The target was a TfoX N-terminal domain-containing protein from an unclassified member of Candidatus Gracilibacteria, and the sequence shown may be one domain of it: MKNQFPAFLEYFYYDILRDEARFSVKKLFGEWGIFENDKIFAICHDGEIFFRKNKFLDQSQENQFFYFGKGKKVFLPYFRVDEDIFEDFELLEKYISASVENKI

The binder was a nanobody, a single antibody domain of 120 residues, which began as: QVQLVETGGGLVQAGGSLRLSCAASGNIDSIFIMGWFRQAPGKQRELVAAIMYSGVTNYADSVKGRFTISRDNTKGSVYLQMNSLKPEDTAVYYCAANTNRENPFDFDYWGRGTQVTVSS

Structure prediction before any mutation:
């Protein structure tokens, strides 16, 4: 569904994660949340995946996801990841686990 | 510390209307998003509608055009006008609040729910 599901999210969800019993996606206010067993671990925005804060991420502000609320930037604790981790499932699992377990 | 109390549920025939109300109390200034979720027997809880403090709304596809969410920020109230009701809308409806502006997907306060039953 080209109008309802961004192409990169479709690739990430169906081709990389490939486990609809374990993972889900939800859209809220124009952004896509990505969940493992109802716990959010990532956000997809404009073809990019941002993982919830964990020790493996480059936590510089330039990598930090934000949205506009009342005309101001509101930064969320989600950070851009290098797509190279998607090619290494063992590493990807480490990132997912770290994002799910890190409480904000 | 926010408390949420739903009212307005009940039994209605298909095609009818109901209006749900949710009153928030406590630290209502901390509420960024208010929303309605519903859970039918044997199903997972699902988002029905949500509204930001700014007035921006979000609806589930299954209710678009039939349901309207609105909010009174000064009273800390949220409302769900439900029109053209179908038996599939039968569920316990929960009011929820998000007080964490840094994670709009995290609803951290919940009401006890109100039953909506739509008969055919």
């Amino acid at each position: 569904m080209k109008n309802q599901f961004p192409a990169f999210l479709e690739y990430f969800y169906y081709d990389i994660l490939r486990d609809e019993a374990r993972f889900s996606v939800k859209k809220l206010f124009g952004e896509w949340g990505i969940f493992e067993n109802d716990k959010i671990f990532a956000i997809c925005h404009d073809g990019e995946i941002f993982f919830r804060k964990n020790k493996f991420l480059d936590q510089s502000q330039e990598n930090q996801f934000f949205y506009f609320g009342k005309g101001k930037k509101v930064f969320l604790p989600y950070f851009r990841v290098d797509e190279d981790i998607f090619e290494d499932f063992e590493l990807l699992e480490k990132y997912i686990s770290a994002s799910v377990e890190n409480k904000i | 510390q926010v408390q949420l109390v739903e009212t307005g549920g009940g039994l209605v025939q298909a095609g009818g209307s109901l209006r749900l109300s949710c009153a928030a109390s406590g630290n209502i200034d901390s509420i960024f998003i208010m929303g309605w979720f519903r859970q039918a027997p044997g199903k997972q809880r699902e988002l029905v509608a949500a509204i930001m403090y700014s007035g921006v709304t979000n609806y589930a596809d299954s209710v678009k055009g039939r349901f309207t969410i609105s909010r009174d920020n000064t009273k800390g109230s949220v409302y769900l006008q439900m029109n053209s009701l179908k038996p599939e809308d039968t569920a316990v409806y929960y009011c929820a609040a998000n007080t964490n502006r840094e994670n709009p997907f995290d609803f951290d306060y919940w009401g006890r729910g109100t039953q909506v039953t739509v008969s055919s």

Residues are numbered sequentially along each chain as shown, so the nanobody numbers do not follow an antibody scheme. The site on the target combined greasy and aromatic residues (L28, F29, W32, F35, I40, I43, Y67) with charged ones: the lysines K26, K27 and K72, the arginine R52 and the acid E31. It also took in V74, L76, P77 and Y78. The binder residues discussed below sat in its three variable loops, CDR1, CDR2 and CDR3.

Every structure and every change in binding described here was computed by a model that judged predicted interfaces; nothing was measured. In each round, replacements were made on the best design so far, the parent.

## Round 1: F105H

The first replacement, F105H, changed a phenylalanine in CDR3 to histidine. The reading was a probable loss in affinity, and the parent was kept. The model gave no dependable placement for either version, so there were no contacts to compare and the result went unexplained. In general terms, histidine keeps an aromatic ring but is smaller and more polar than phenylalanine.

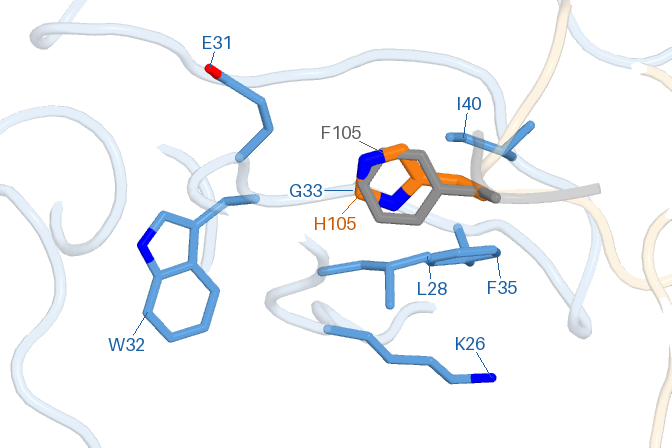
F105H near target residues K26, L28, E31, W32, G33, F35 and I40, with the old side chain gray, the new one orange and the target blue. These views use one predicted model apiece and draw its polar contacts as dashes; a bond that most other predictions lack is treated as absent in the text.

## Round 2: V56L and N58D

Two CDR2 replacements were made together, V56L and N58D. Engagement of the target by the double variant was predicted to have intensified, and both were carried forward into a new parent. The old contacts could not be read, but the new ones could. L56 lay against the target's F29 and Y67. D58 touched L28 and F29, and its side chain formed a hydrogen bond to the backbone of F29. A leucine suits a greasy, aromatic surface, which may have helped, but the pair was never separated, so neither replacement can claim the gain.

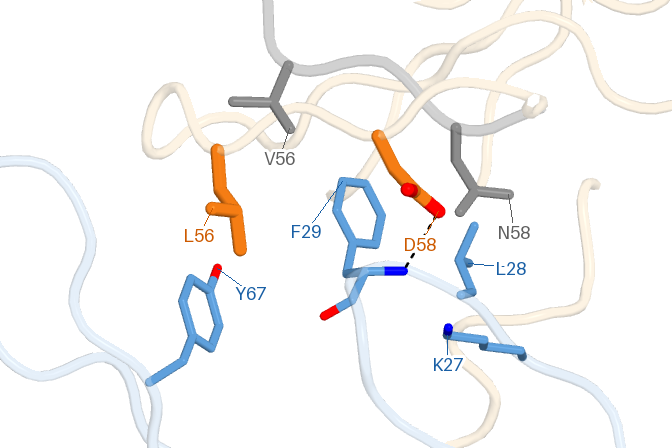
V56L and N58D near target residues K27, L28, F29 and Y67.

## Round 3: A50W

A50W put the largest side chain in place of one of the smallest, in CDR2. With this replacement, binding to the target would probably be severely compromised, and the parent stayed. A50 had rested against F29 of the target. With W50 the model found no placement it could trust. The likely reason is size: a small contact point may have offered little room for so bulky a ring system.

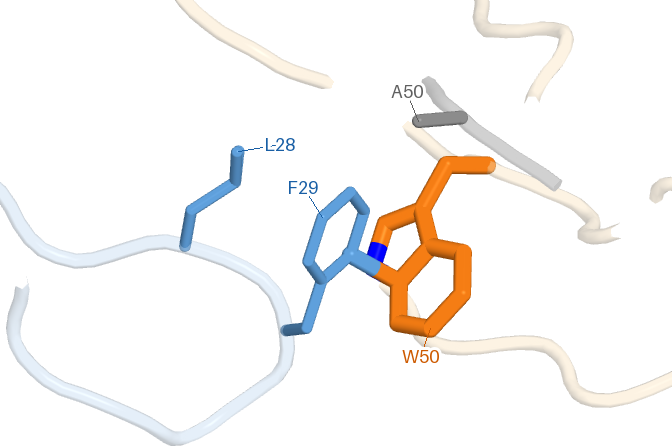
A50W near target residues L28 and F29.

## Round 4: F105Y

F105Y kept the aromatic ring in CDR3 and added a hydroxyl group. In silico, the variant's affinity was about on par with the parent's, so the replacement was not adopted. F105 had touched K26, K27, L28, W32, G33, F35 and I40 of the target. Y105 kept all of these except W32, and its side chain gained hydrogen bonds to the backbones of E31 and G33. Elsewhere, the binder's E102 picked up a contact with I104. The new polar bonds may roughly have paid for the lost contact.

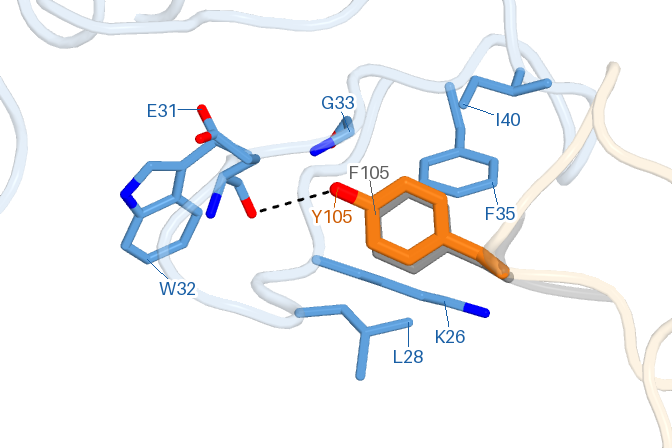
F105Y near target residues K26, L28, E31, W32, G33, F35 and I40.

## Round 5: R101Q

R101Q removed a positive charge from CDR3. The reading was probably no real difference in affinity, and the parent was unchanged. R101 had only grazed the target's V74, L76, P77 and Y78, and Q101 grazed just L76 and P77. A side chain that contributed so little contact probably had little to lose.

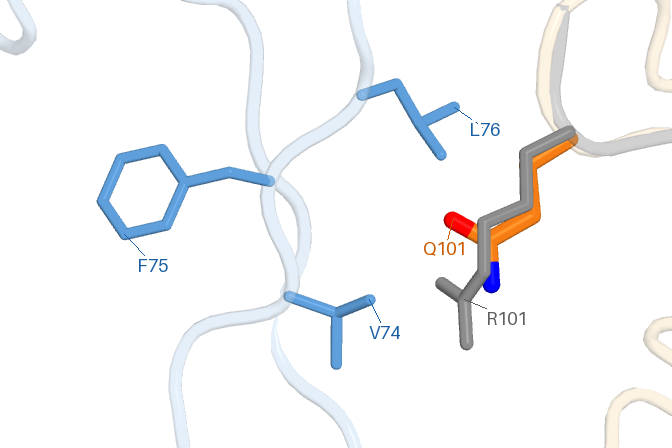
R101Q near target residues V74, F75 and L76.

## Round 6: T99V

T99V exchanged a polar CDR3 side chain for a nonpolar one of similar size. Engagement of the target by the variant was predicted to have strengthened, and V99 was carried forward. Yet neither T99 nor V99 held a steady contact with the target. The visible change was elsewhere: the binder's D106 now formed a salt bridge with the target's K26, a pairing of opposite charges. How position 99 could have brought this about, the contacts do not say.

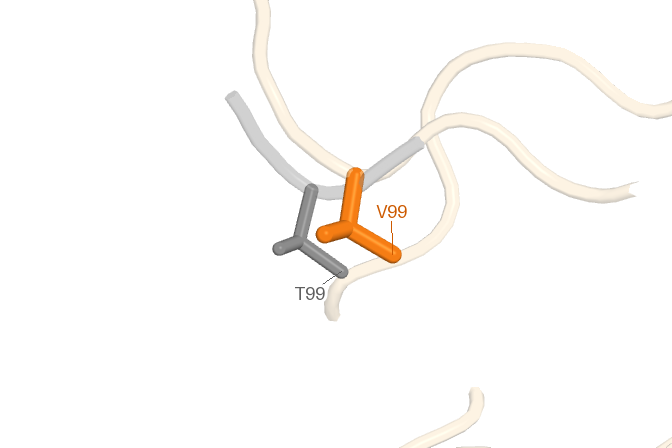
T99V, with no target residue close enough to be drawn.

## Round 7: F105D

F105D put a short, negatively charged side chain where the phenylalanine had been. Binding to the target would probably be severely compromised by this replacement, and the parent was kept. In the new parent F105 reached K26, K27, L28, E31, W32, G33, F35, I40 and I43, the widest set of contacts in the binder. D105 left the model without a reliable placement. A small charged group probably could not replace an aromatic ring on a largely nonpolar patch, even with lysines nearby.

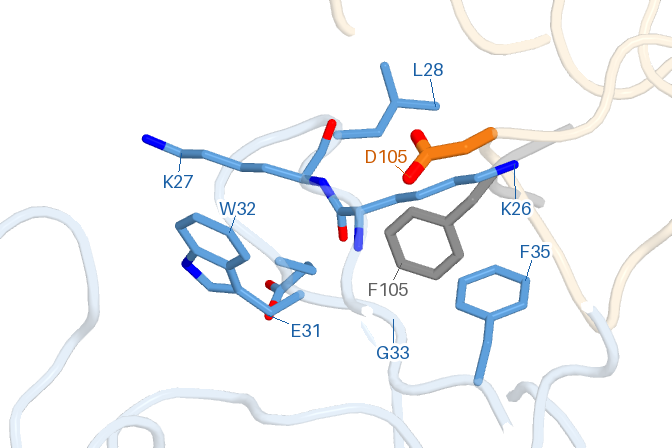
F105D, laid onto the earlier design's pose, near target residues K26, K27, L28, E31, W32, G33 and F35.

## Round 8: N103D

N103D changed a neutral CDR3 side chain into a charged one of nearly the same size. In silico, the variant's affinity fell far below the parent's, and N103 was retained. N103 had rested against the target's F35 and I40. D103 made only faint contact with I40, R52 and Y78. Losses spread to its neighbors: F105 let go of K26 and W32, and D106 lost its salt bridge with K26. The added charge was probably a poor match for F35 and I40.

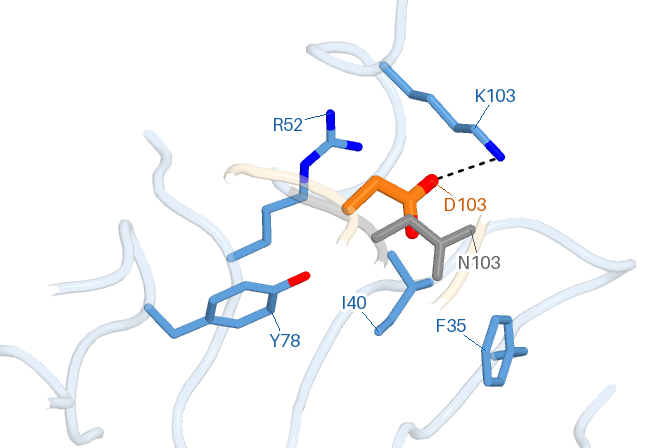
N103D near target residues F35, I40, R52, Y78 and K103.

## Round 9: F105Y

F105Y was tried again, now on a parent that carried V99. This time the reading was a probable large loss in affinity, and F105 stayed. As before, the tyrosine side chain made hydrogen bonds to the backbones of E31 and G33. It gave up F105's packing against E31, W32 and I43, however, and the salt bridge between the binder's D106 and the target's K26 disappeared. The same replacement had been nearly neutral on the earlier parent, which had no such salt bridge to lose, so its cost seems to have depended on its surroundings.

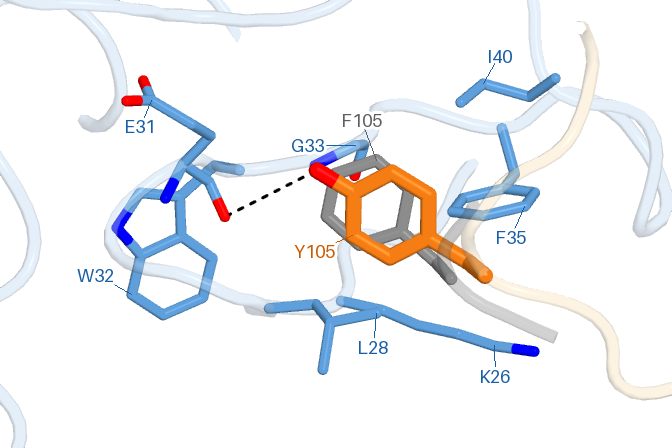
F105Y near target residues K26, L28, E31, W32, G33, F35 and I40.

## Round 10: D58V

D58V replaced the CDR2 aspartate with a nonpolar side chain. Engagement of the target by the variant was predicted to have waned, and D58 was kept. Both side chains touched F29, but valine could not make the hydrogen bond that D58's side chain had formed to the F29 backbone. Losing that bond is the likeliest explanation.

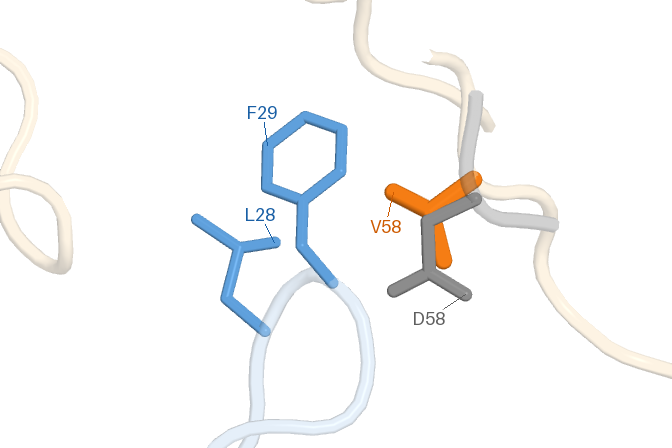
D58V near target residues L28 and F29.

## Round 11: E102R

E102R reversed a charge in CDR3. Binding to the target would probably be severely compromised by this replacement, and the parent stayed. E102 had formed a salt bridge with the target's R52, touched R52 and P77, and made a hydrogen bond to Y78 through its own backbone. No trustworthy placement emerged for R102. Arginine facing arginine would be expected to repel where glutamate had attracted.

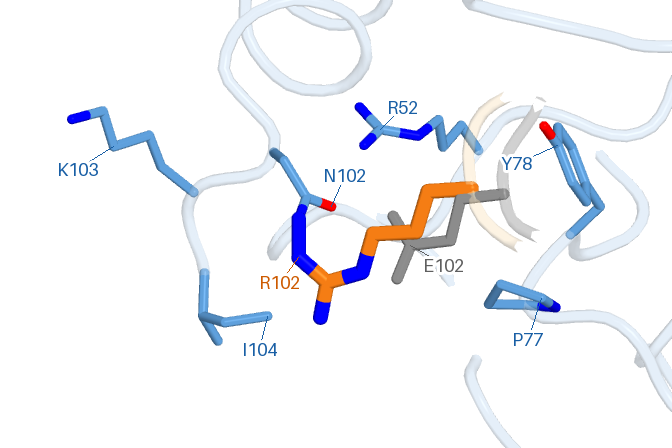
E102R near target residues R52, P77, Y78, N102, K103 and I104.

## Round 12: M52V and L56Y

Two CDR2 replacements were made together, M52V and L56Y. In silico, the double variant's affinity dropped far below the parent's, and neither was kept. M52 and L56 had each touched both F29 and Y67 of the target, whereas V52 and Y56 touched F29 alone. The binder's F32 also lost Y67, while its L47 gained L28. Reduced contact with Y67 probably mattered, but the pair cannot be divided into separate effects.

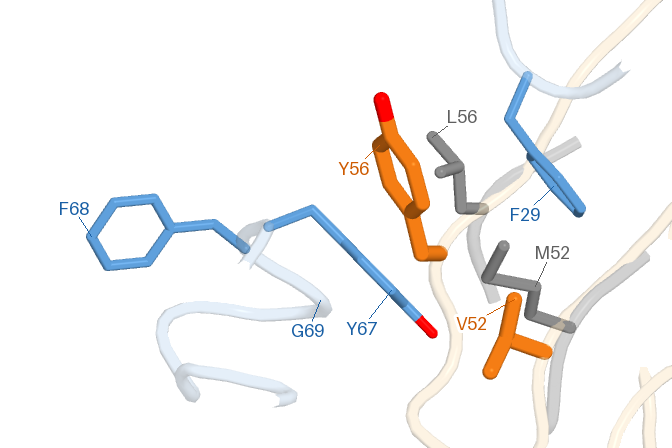
M52V and L56Y near target residues F29, Y67, F68 and G69.

## Round 13: F105E

F105E placed a negative charge at position 105 again, on a longer side chain than aspartate's. The reading was a probable large loss in affinity, and F105 remained. Its broad set of contacts, from K26 to I43, had no counterpart, because the model could not settle on a placement for the variant. The extra length apparently did not make up for the lost nonpolar ring.

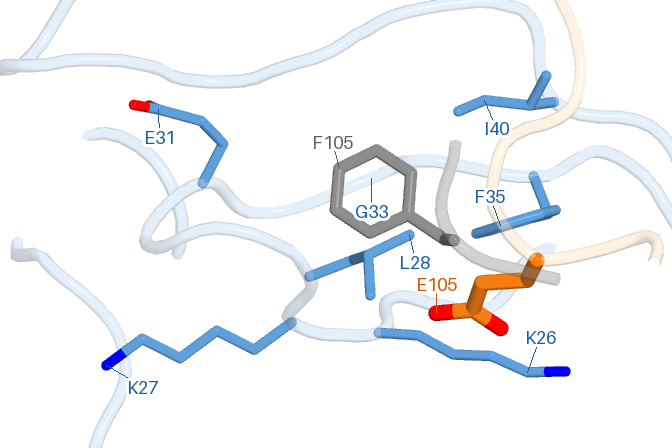
F105E near target residues K26, K27, L28, E31, G33, F35 and I40.

## Round 14: F105A

F105A cut the side chain back to a single methyl group. Engagement of the target by the variant was predicted to have waned sharply, and the parent was kept. Again there was no believable placement to compare with F105's contacts. Alanine is nonpolar and uncharged, so charge cannot explain this loss; the missing bulk probably does.

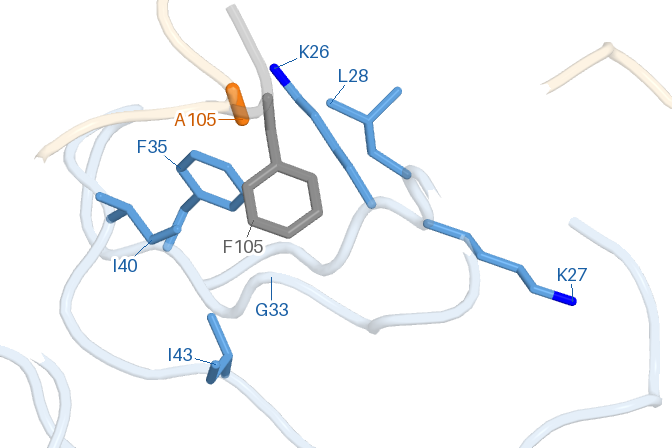
F105A near target residues K26, K27, L28, G33, F35, I40 and I43.

## Round 15: S54I

S54I replaced a small polar CDR2 side chain with a larger nonpolar one. Binding to the target would probably be greatly improved by this replacement, and I54 was carried forward. S54 had touched only G69, while I54 touched G69, K72 and V74. Elsewhere in the binder, F32 gained V74, D58 gained L28 and P104 gained Y67. The larger greasy side chain probably covered more of the target's surface.

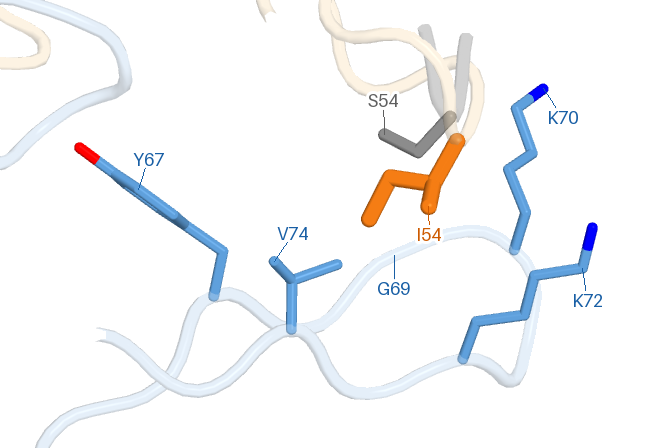
S54I near target residues Y67, G69, K70, K72 and V74.

## Round 16: F32L and N103F

Two replacements were made together, F32L in CDR1 and N103F in CDR3. In silico, the double variant's affinity fell far below the parent's, and neither was adopted. F32 had rested against Y67, V74 and L76 of the target, but L32 only skimmed V74 and L76. N103 had touched F35 and I40; F103 kept I40, lost F35 and gained R52. The binder's P104 exchanged Y67 for Y78, and D106 lost both its packing and its salt bridge with K26. Losing an aromatic ring at position 32 may have contributed, but the two effects cannot be separated.

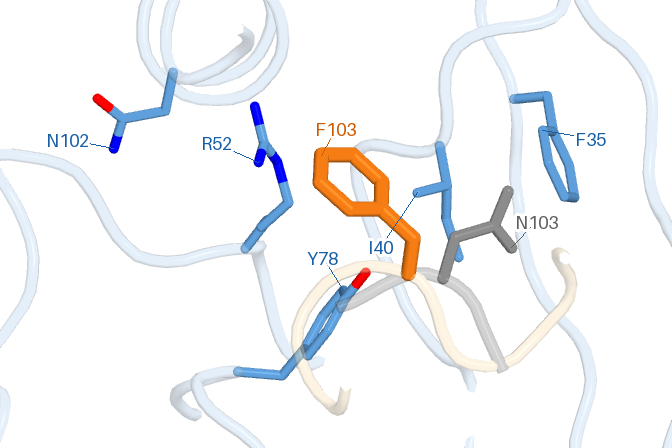
N103F near target residues F35, I40, R52, Y78 and N102.

## The best design

The overall best was the parent left after the last round, carrying V56L, N58D, T99V and S54I. It was predicted to bind far better than the starting design, and its modelled interface was well defined. Its sequence was: QVQLVETGGGLVQAGGSLRLSCAASGNIDSIFIMGWFRQAPGKQRELVAAIMYIGLTDYADSVKGRFTISRDNTKGSVYLQMNSLKPEDTAVYYCAANVNRENPFDFDYWGRGTQVTVSS

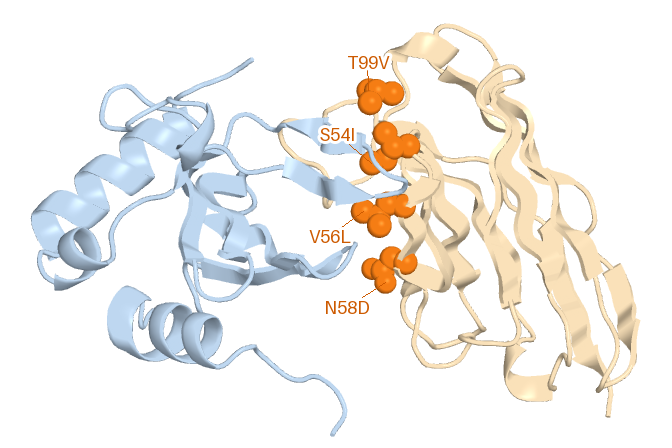
The whole final complex, with the target pale blue, the binder pale orange and the side chains that differ from the start shown as orange spheres.

## What this target wants from a binder

The predictions favor a large nonpolar aromatic at position 105, set against the target's L28, W32, F35, I40 and I43. Aspartate, glutamate and alanine all lost heavily there, and histidine lost on the starting design. Tyrosine was tolerated once and costly once, so phenylalanine is the safer choice.

Charge should be matched around that center. Position 102 favors an acid facing R52, and arginine there was predicted to be very costly. An acid at position 106 can pair with K26. That position was never varied, but the pairing appeared in the gain of round 6 and was missing from several of the large losses. Position 103 favors the neutral asparagine over aspartate; phenylalanine there was tried only alongside F32L, so its own effect is unknown.

In CDR2, the predictions favor a nonpolar side chain at 54 to reach G69, K72 and V74, a side chain at 58 that can hydrogen bond to the backbone of F29, and a small residue at 50. Leucine at 56 and methionine at 52 suit F29 and Y67, and phenylalanine at 32 suits Y67, V74 and L76, although the evidence for these three comes only from paired replacements. Position 101 appears tolerant of change, and the benefit of valine at 99 remains unexplained.

The main things to avoid are charge or lost bulk at 105, a reversed charge at 102, added negative charge at 103 and excess bulk at 50.